# Tuning a minibinder against an MtnX-like phosphatase

The target, an alphaproteobacterial MtnX-like HAD-IB family phosphatase: MTYRLLCDFDGTVSLCDVTDLLLEAFAEPGWQAIEERWQAGEIGSAACMAQQVALMRAGRAALDALLDSVRIDPAFPDFVAFCREEGLPLAIVSDGLDYAIARILAANGITGVPILANHLDFRPGNRFAMSSPRAAADCGAGAGTCKCAIAQENALTGQPVVLIGDGRSDFCVSNRVDFVFAKDRLVEYCGENGIPHHAFEGFAEVAPVLLRLLAMPVPRLDEALATGQGER

The starting 87-residue binder: MLSERNRRILQLNFILVAKYAKGDIESLADKFVEYAEKRYGVTVPTLEAILEEVIEEMEEEGEDEEFLETLKEALKRLREIKRERRR

Co-folded model of the target and the binder:
Amino acid sequence: MTYRLLCDFDGTVSLCDVTDLLLEAFAEPGWQAIEERWQAGEIGSAACMAQQVALMRAGRAALDALLDSVRIDPAFPDFVAFCREEGLPLAIVSDGLDYAIARILAANGITGVPILANHLDFRPGNRFAMSSPRAAADCGAGAGTCKCAIAQENALTGQPVVLIGDGRSDFCVSNRVDFVFAKDRLVEYCGENGIPHHAFEGFAEVAPVLLRLLAMPVPRLDEALATGQGER
Amino acid sequence: MLSERNRRILQLNFILVAKYAKGDIESLADKFVEYAEKRYGVTVPTLEAILEEVIEEMEEEGEDEEFLETLKEALKRLREIKRERRR
Repeated sequence: MTYRLLCDFDGTVSLCDVTDLLLEAFAEPGWQAIEERWQAGEIGSAACMAQQVALMRAGRAALDALLDSVRIDPAFPDFVAFCREEGLPLAIVSDGLDYAIARILAANGITGVPILANHLDFRPGNRFAMSSPRAAADCGAGAGTCKCAIAQENALTGQPVVLIGDGRSDFCVSNRVDFVFAKDRLVEYCGENGIPHHAFEGFAEVAPVLLRLLAMPVPRLDEALATGQGER
Repeated sequence: MLSERNRRILQLNFILVAKYAKGDIESLADKFVEYAEKRYGVTVPTLEAILEEVIEEMEEEGEDEEFLETLKEALKRLREIKRERRR
């Protein structure tokens, strides 16, 4: 049985919220006021983040140095290698910035993992813009990356879809997948809502559970059902 | 019609949901039914049959009695839901 893995980044792989880190380091004053407008319902999540990114000022070297300092779960590189060895498709699905995620992963020796995220565009004068290639028109939060739409696309392959996540941005999509590796607030949410899940605190725990799921024997239900009771 | 693959997934998911149940299996059974109907298009009688077979398999494997009792409580709730929906 082959699983398709959709993995959140901020708070799941990374030990911090990378977008907040970037805004605190590089955004001109006023980015918190933009967030307040989002909280008040005046703008959507993608619009909020796009306006905040437009306030960022940094040269490439300063940006890269900050991103190179971001720590990730120390077991995540081994988890990526495990997925490759087992033929398990793995993608990062995030409301963060593609450049930032790619840079952080590369600093840890990880390349070639698909990243479905907001696009960071570099502008003259150490400025930035953001676009959202994975947005969906019917996304209630106005998110730049619609995780539910991505999960639906992966479900069309006919393979089971697994979410690896941690927080509120994963609540909706957790109802759209076949299984969840959950940490932090997502554990409570899945438990309260009858969503199949396994709690984890670090990526060292995930591969052993996946191996058990892959190796788990099929119950002998098919002999009773194969007598034609369900096929008539 | 439920495919063999989706039947396998539902069997595993019953086990996983029951593993994380913390004494409120009736409420979790209701929510799992809603999840399974939405995700897989299954009926409650089909879920009942799947859970009966999971319980039988877990008994043969010598699973913990407390866990088995949780599954049996879930089965009892599924049977109640089935009766309620026929009305």

The target site combines nonpolar residues (Pro160, Phe179, Pro196), charged Asp178 and Arg212, and the stretch from Met216 to Leu221. Binder helices 1 and 2 make most contacts, with help from helix 3. All structures and outcomes here are computed, with no assay behind them. Each round makes substitutions in the baseline, the best binder so far.

## Round 1: Lys19 to Glu, Tyr20 to Gln, Tyr35 to Phe

In helix 1, Lys19 sits near the target's like-charged Arg212, and Tyr20 hydrogen-bonds to its His198. Tyr35, in helix 2, bonds to the target's Val177 backbone and rests on Pro196.

Our model suggests the trio enhances recognition, so it becomes the baseline. Glu19 makes no steady contact, Gln20 bonds to the target's His197 backbone, and Phe35 lies against Asn175, Ile195 and Pro196. Relieved repulsion and nonpolar packing could both contribute.

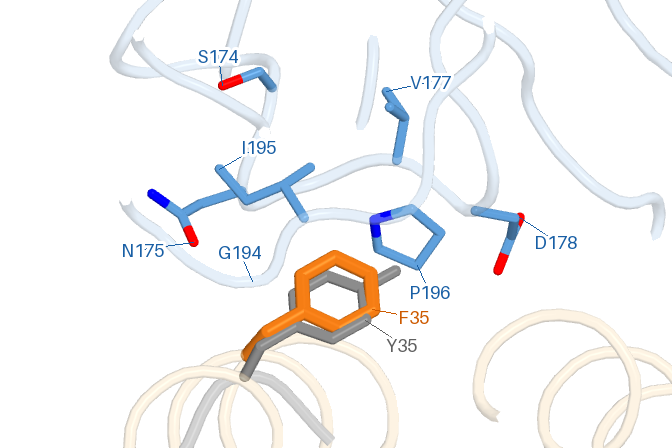
Tyr35 to Phe near target Ile195 and Pro196, with the old side chain gray, the new orange and target residues blue. In every panel, a dashed line is a polar contact in that particular model; the text goes by what most predictions agree on, which may be fewer bonds.

## Round 2: Arg5 to Ser, Phe35 to Arg, Glu63 to Val

Arg5, in helix 1, bonds to the target's Gly158 backbone, Phe35 covers its Ile195 and Pro196, and the loop residue Glu63 has no steady partner.

The computed outcome is negative for binding, and the baseline stays. The binder shifts, Ser5 and Arg35 only graze the target, and Val63 remains unengaged. Putting charge on a nonpolar patch is one plausible cost.

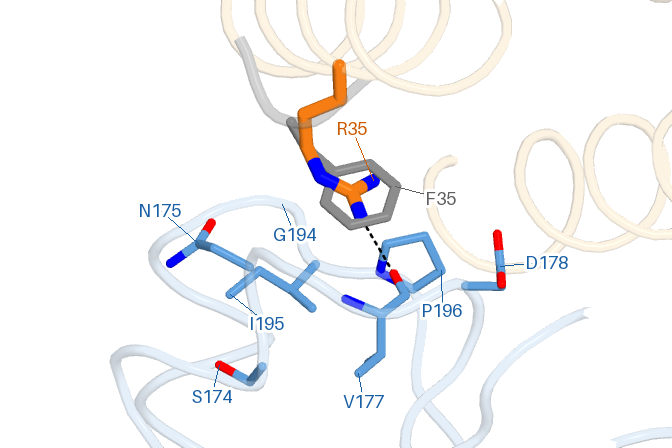
Phe35 to Arg near target Asn175, Ile195 and Pro196.

## Round 3: Asn13 to Arg, Leu16 to Val, Glu63 to Asp

In helix 1, Asn13 bonds to the target's Asp178 backbone and touches Pro196, while Leu16 leans on its Phe179. Glu63 has no interface role.

These substitutions are predicted to weaken binding greatly and are dropped. No reliable complex emerges, so crowding by arginine or valine's shorter reach is only conjecture.

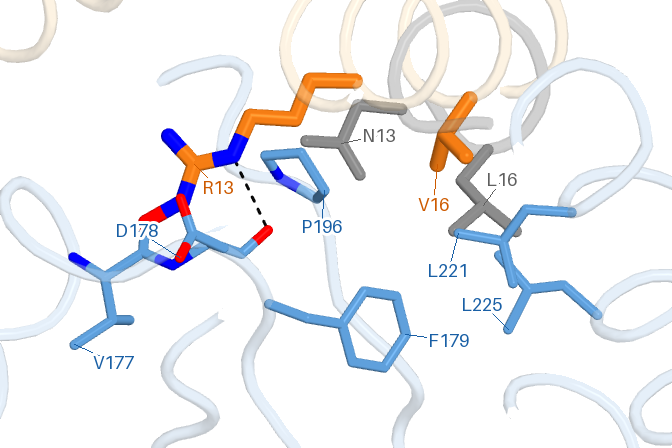
Asn13 to Arg and Leu16 to Val near target Asp178, Phe179 and Pro196.

## Round 4: Gln11 to Lys, Asn13 to Arg, Arg39 to Asn

Gln11, in helix 1, brushes the target's Pro219, and Asn13 meets its Asp178 and Pro196. Arg39, in helix 2, forms a salt bridge with the same aspartate.

My reading of the prediction is much weaker binding, so the baseline stands. Again the model cannot place the binder convincingly. Arg13 is a recurring suspect, but losing the salt bridge could also matter.

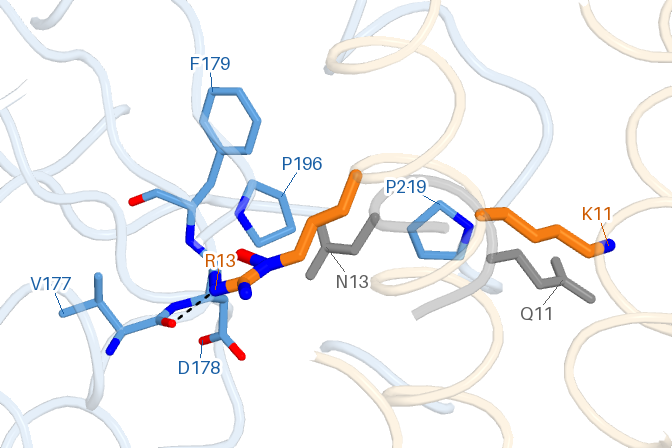
Asn13 to Arg and Gln11 to Lys near target Asp178, Pro196 and Pro219.

## Round 5: Asn13 to Met

Asn13, with its bond to the target's Asp178 backbone, now changes alone.

By the model's reckoning, this variant is a weaker binder, and Asn13 stays. Methionine touches the target's Asp178 and Pro196 but cannot make that bond. Together with the arginine variants, this suggests a compact polar side chain fits best.

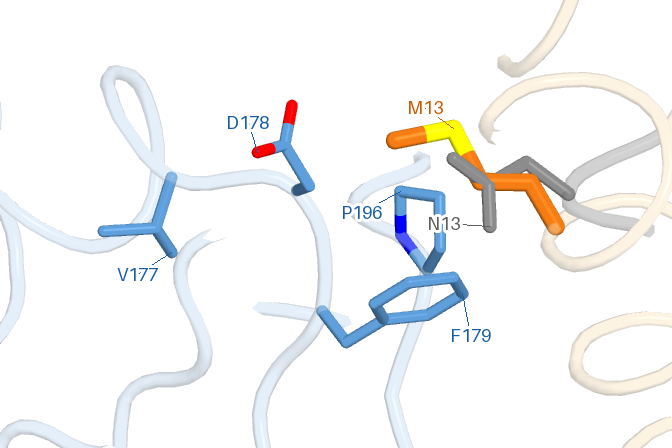
Asn13 to Met near target Asp178 and Pro196.

## Round 6: Ile15 to Met, Lys31 to Tyr, Phe32 to Tyr

Ile15, in helix 1, touches the target's Pro219. In helix 2, Lys31 bonds to the target's Glu192 backbone and Phe32 sits on Pro196.

This binder is predicted to stick far worse and is discarded. Without a trustworthy pose, the contacts cannot tell us which substitution is responsible.

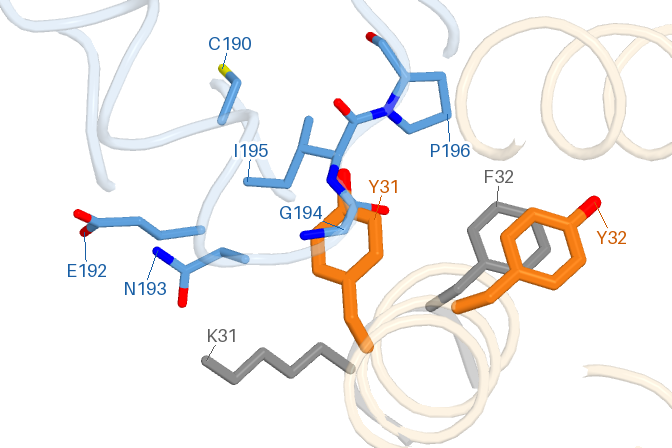
Lys31 to Tyr and Phe32 to Tyr, overlaid on the earlier pose, near target Glu192 and Pro196.

## Round 7: Arg8 to Lys

Arg8, in helix 1, has no steady target contact in the baseline.

Our model suggests lysine improves recognition, and it is carried forward. The binder shifts, Lys8 settles against the target's Met1 and Val218, and binder Ile9 and Asn13 reach target Phe179. The slimmer side chain probably fits more easily while retaining the charge.

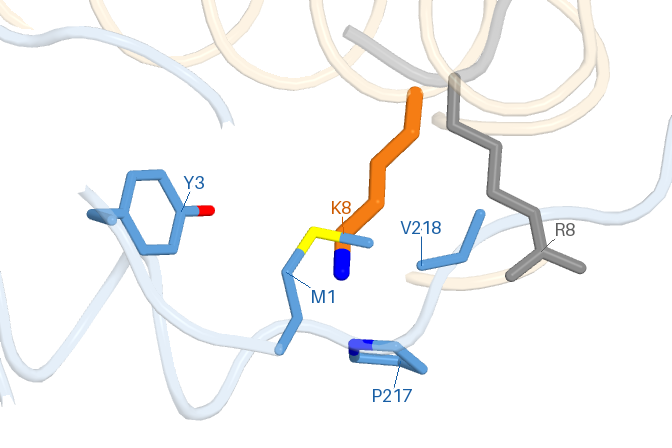
Arg8 to Lys near target Met1 and Val218.

## Round 8: Arg5 to Gln, Pro45 to Tyr, Thr46 to Leu

Arg5 bonds to the target's Gly158 and Gln159 backbone and pairs with Asp178. Pro45 and Thr46, in helix 3, make no lasting contact.

The computed result is positive for binding, giving a new baseline. The pose moves: Gln5 lies against the target's first three residues and Pro160, bonding to the Thr2 backbone. Leu46 meets target Leu221 and Leu225, while Tyr45 only skims Gly230. The N-terminal fit and the leucine packing may both help.

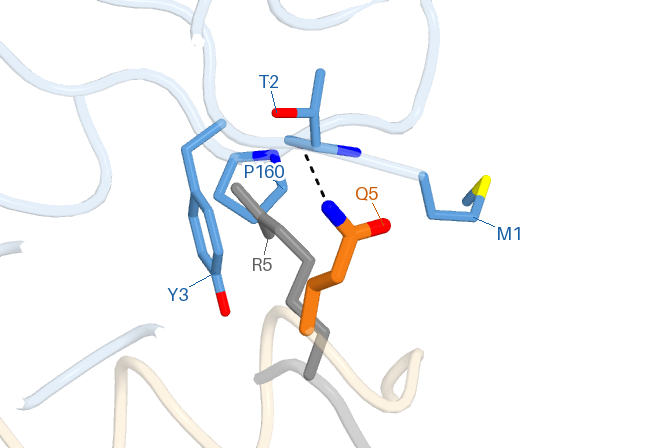
Arg5 to Gln near target Met1, Thr2, Tyr3 and Pro160, with the old binder overlaid on the new pose.

## Round 9: Arg39 to Tyr

Arg39 touches the target's Val177 and forms its salt bridge with Asp178.

Tyrosine is predicted to weaken binding sharply, so arginine stays. No credible pose remains. Both this and the earlier Asn39 variant remove the positive charge, suggesting the salt bridge is an anchor.

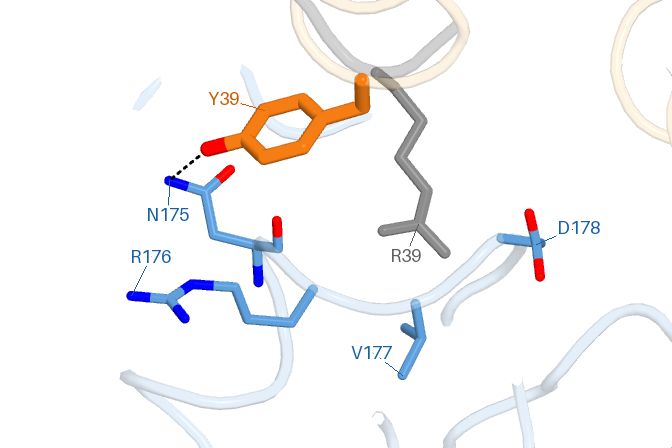
Arg39 to Tyr near target Val177 and Asp178.

## Round 10: Glu4 to Gln, Tyr40 to Phe, Glu53 to Pro

Glu4, in helix 1, touches the target's Val218, and Tyr40, in helix 2, hydrogen-bonds to its Asp178. Glu53, in helix 3, grips target Arg220 by both charge and backbone.

I read the prediction as weaker binding, and the baseline holds. Gln4 keeps its contact, Phe40 touches the aspartate without bonding, and Pro53 disengages. Either polar loss could matter, and proline may distort the helix.

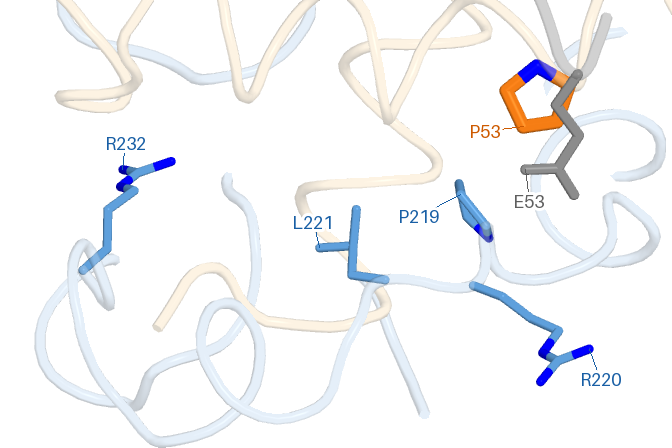
Glu53 to Pro near target Pro219 and Arg220.

## Round 11: Ala18 to Gly

Ala18, in helix 1, makes no steady contact with the target.

The model rates the glycine variant a stronger binder, and it becomes the baseline. Gly18 has no steady partner either. Elsewhere, binder Asn6 gains target Pro160, while Asn13 loses its backbone bond, so that bond appears dispensable here. The contacts do not explain the gain.

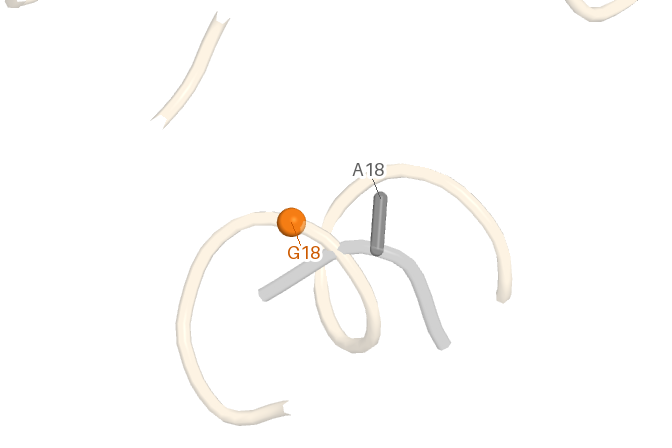
Ala18 to Gly, with no target residue near enough to draw.

## Round 12: Glu57 to Ser

Glu57, in helix 3, just brushes the target's Pro217.

The serine variant is expected to stick about as well as the baseline, which we keep. Ser57 loses the contact, which presumably contributed little.

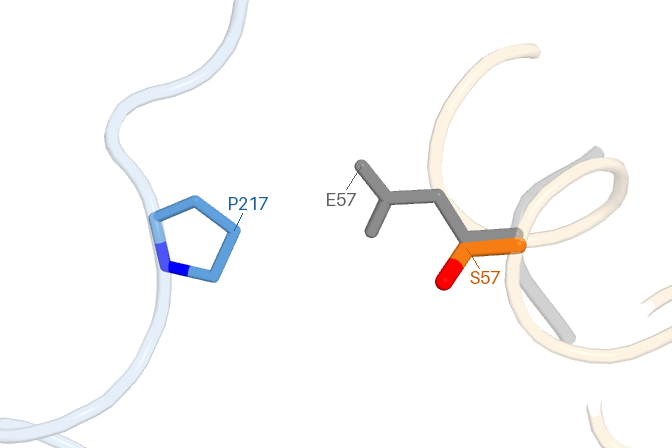
Glu57 to Ser near target Pro217.

## Round 13: Leu28 to Gln

Leu28, in helix 2, grazes the target's Gly191.

Our model suggests glutamine hinders recognition, so leucine stays. Gln28 bonds to the Gly191 backbone, but the binder shifts, and its Glu4 and Gln5 lose target Val218 and Tyr3, respectively. The new bond apparently does not repay those losses.

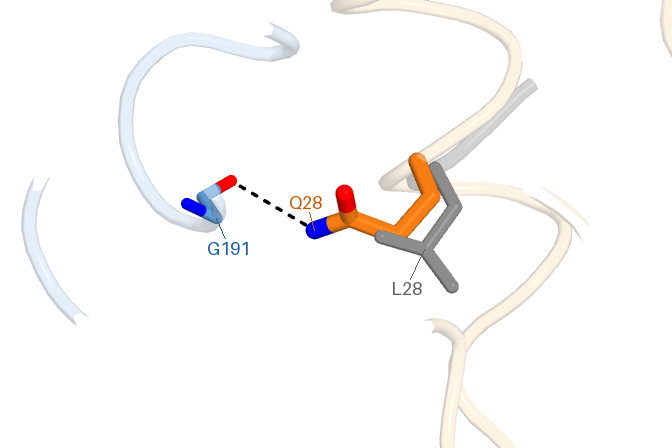
Leu28 to Gln near target Gly191.

## Round 14: Lys38 to Arg

Lys38, in helix 2, has no steady target partner.

The computed outcome is essentially flat for binding, and lysine is retained. Arg38 only skims the target's Asn175 and Asn193, as one might expect of a peripheral position.

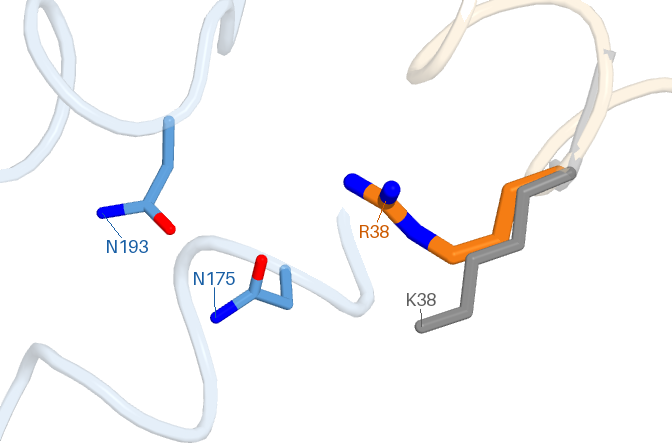
Lys38 to Arg near target Asn175 and Asn193.

## Round 15: Gln5 to Arg

Gln5 nestles against the target's Met1, Tyr3 and Pro160, and its backbone bonds to Tyr3.

Restoring arginine is predicted to weaken binding greatly, and Gln5 stays. Arg5 pairs with target Asp178, but the pose shifts and binder residues 4, 6 and 7 lose contacts. The salt bridge seems to pull helix 1 from a better position.

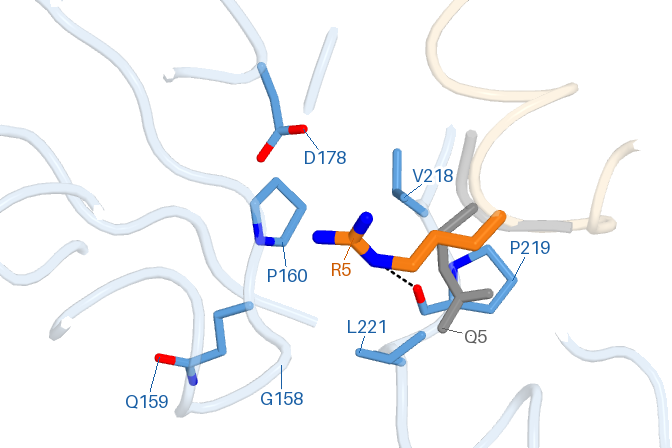
Gln5 to Arg near target Pro160 and Asp178, with the old binder overlaid on the new pose.

## Round 16: Glu19 to Gln

Glu19 now forms a salt bridge with the target's Arg212.

My expectation from the model is weaker binding, so glutamate stays. Gln19 hardly reaches Arg212. Since the two side chains are similar in size, charge is the likely difference.

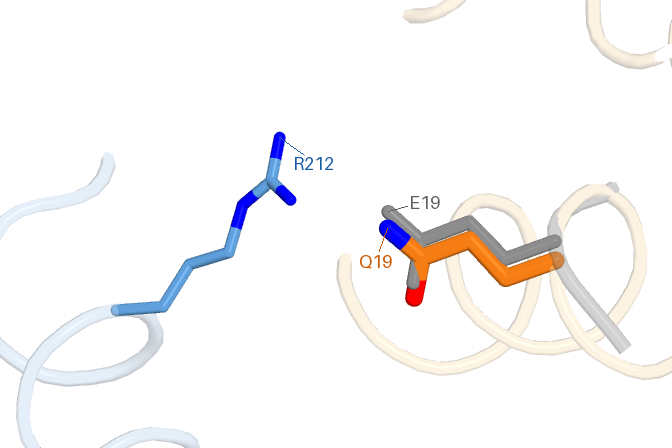
Glu19 to Gln near target Arg212.

## What the predictions favor

The best design is the round 11 baseline, predicted with a confident interface to bind far better than the start: MLSEQNRKILQLNFILVGEQAKGDIESLADKFVEFAEKRYGVTVYLLEAILEEVIEEMEEEGEDEEFLETLKEALKRLREIKRERRR

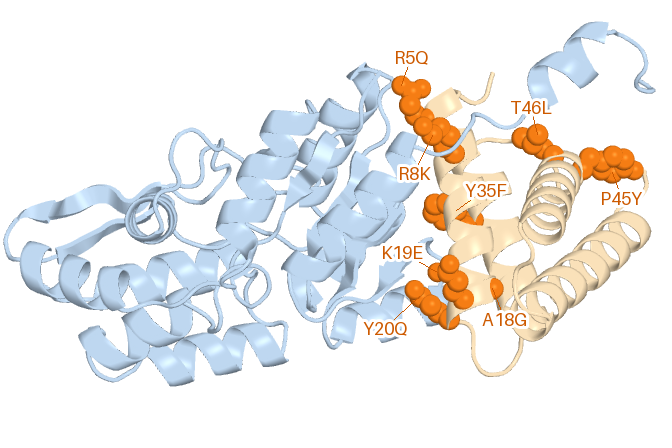
The final complex, with the target pale blue, the binder pale orange and side chains differing from the start as orange spheres.

It carries Gln5, Lys8, Gly18, Glu19, Gln20, Phe35, Tyr45 and Leu46.

The predictions favor a nonpolar center, with binder Ile9, Leu12 and Leu16 on target Phe179, and binder Phe32 and Phe35 on target Pro196, flanked by a compact Asn13. Binder Leu46 adds packing on target Leu221. Most of these roles rest on contacts or grouped substitutions.

Single substitutions support a positive Arg39 facing target Asp178, a negative Glu19 facing target Arg212, and a neutral Gln5 at the target's N-terminus. They also favor Lys8, which ends up bonding to the target backbone at Leu213, Leu214 and Met216, and, without clear reason, Gly18.

The predictions argue against arginine at binder position 5, long side chains at 13, glutamine at 28, and losing the charge at 19 or 39. More tentatively, they favor keeping Tyr40 and Glu53 as polar partners for the target. A new hydrogen bond or salt bridge appears unhelpful here when it displaces the surrounding packing.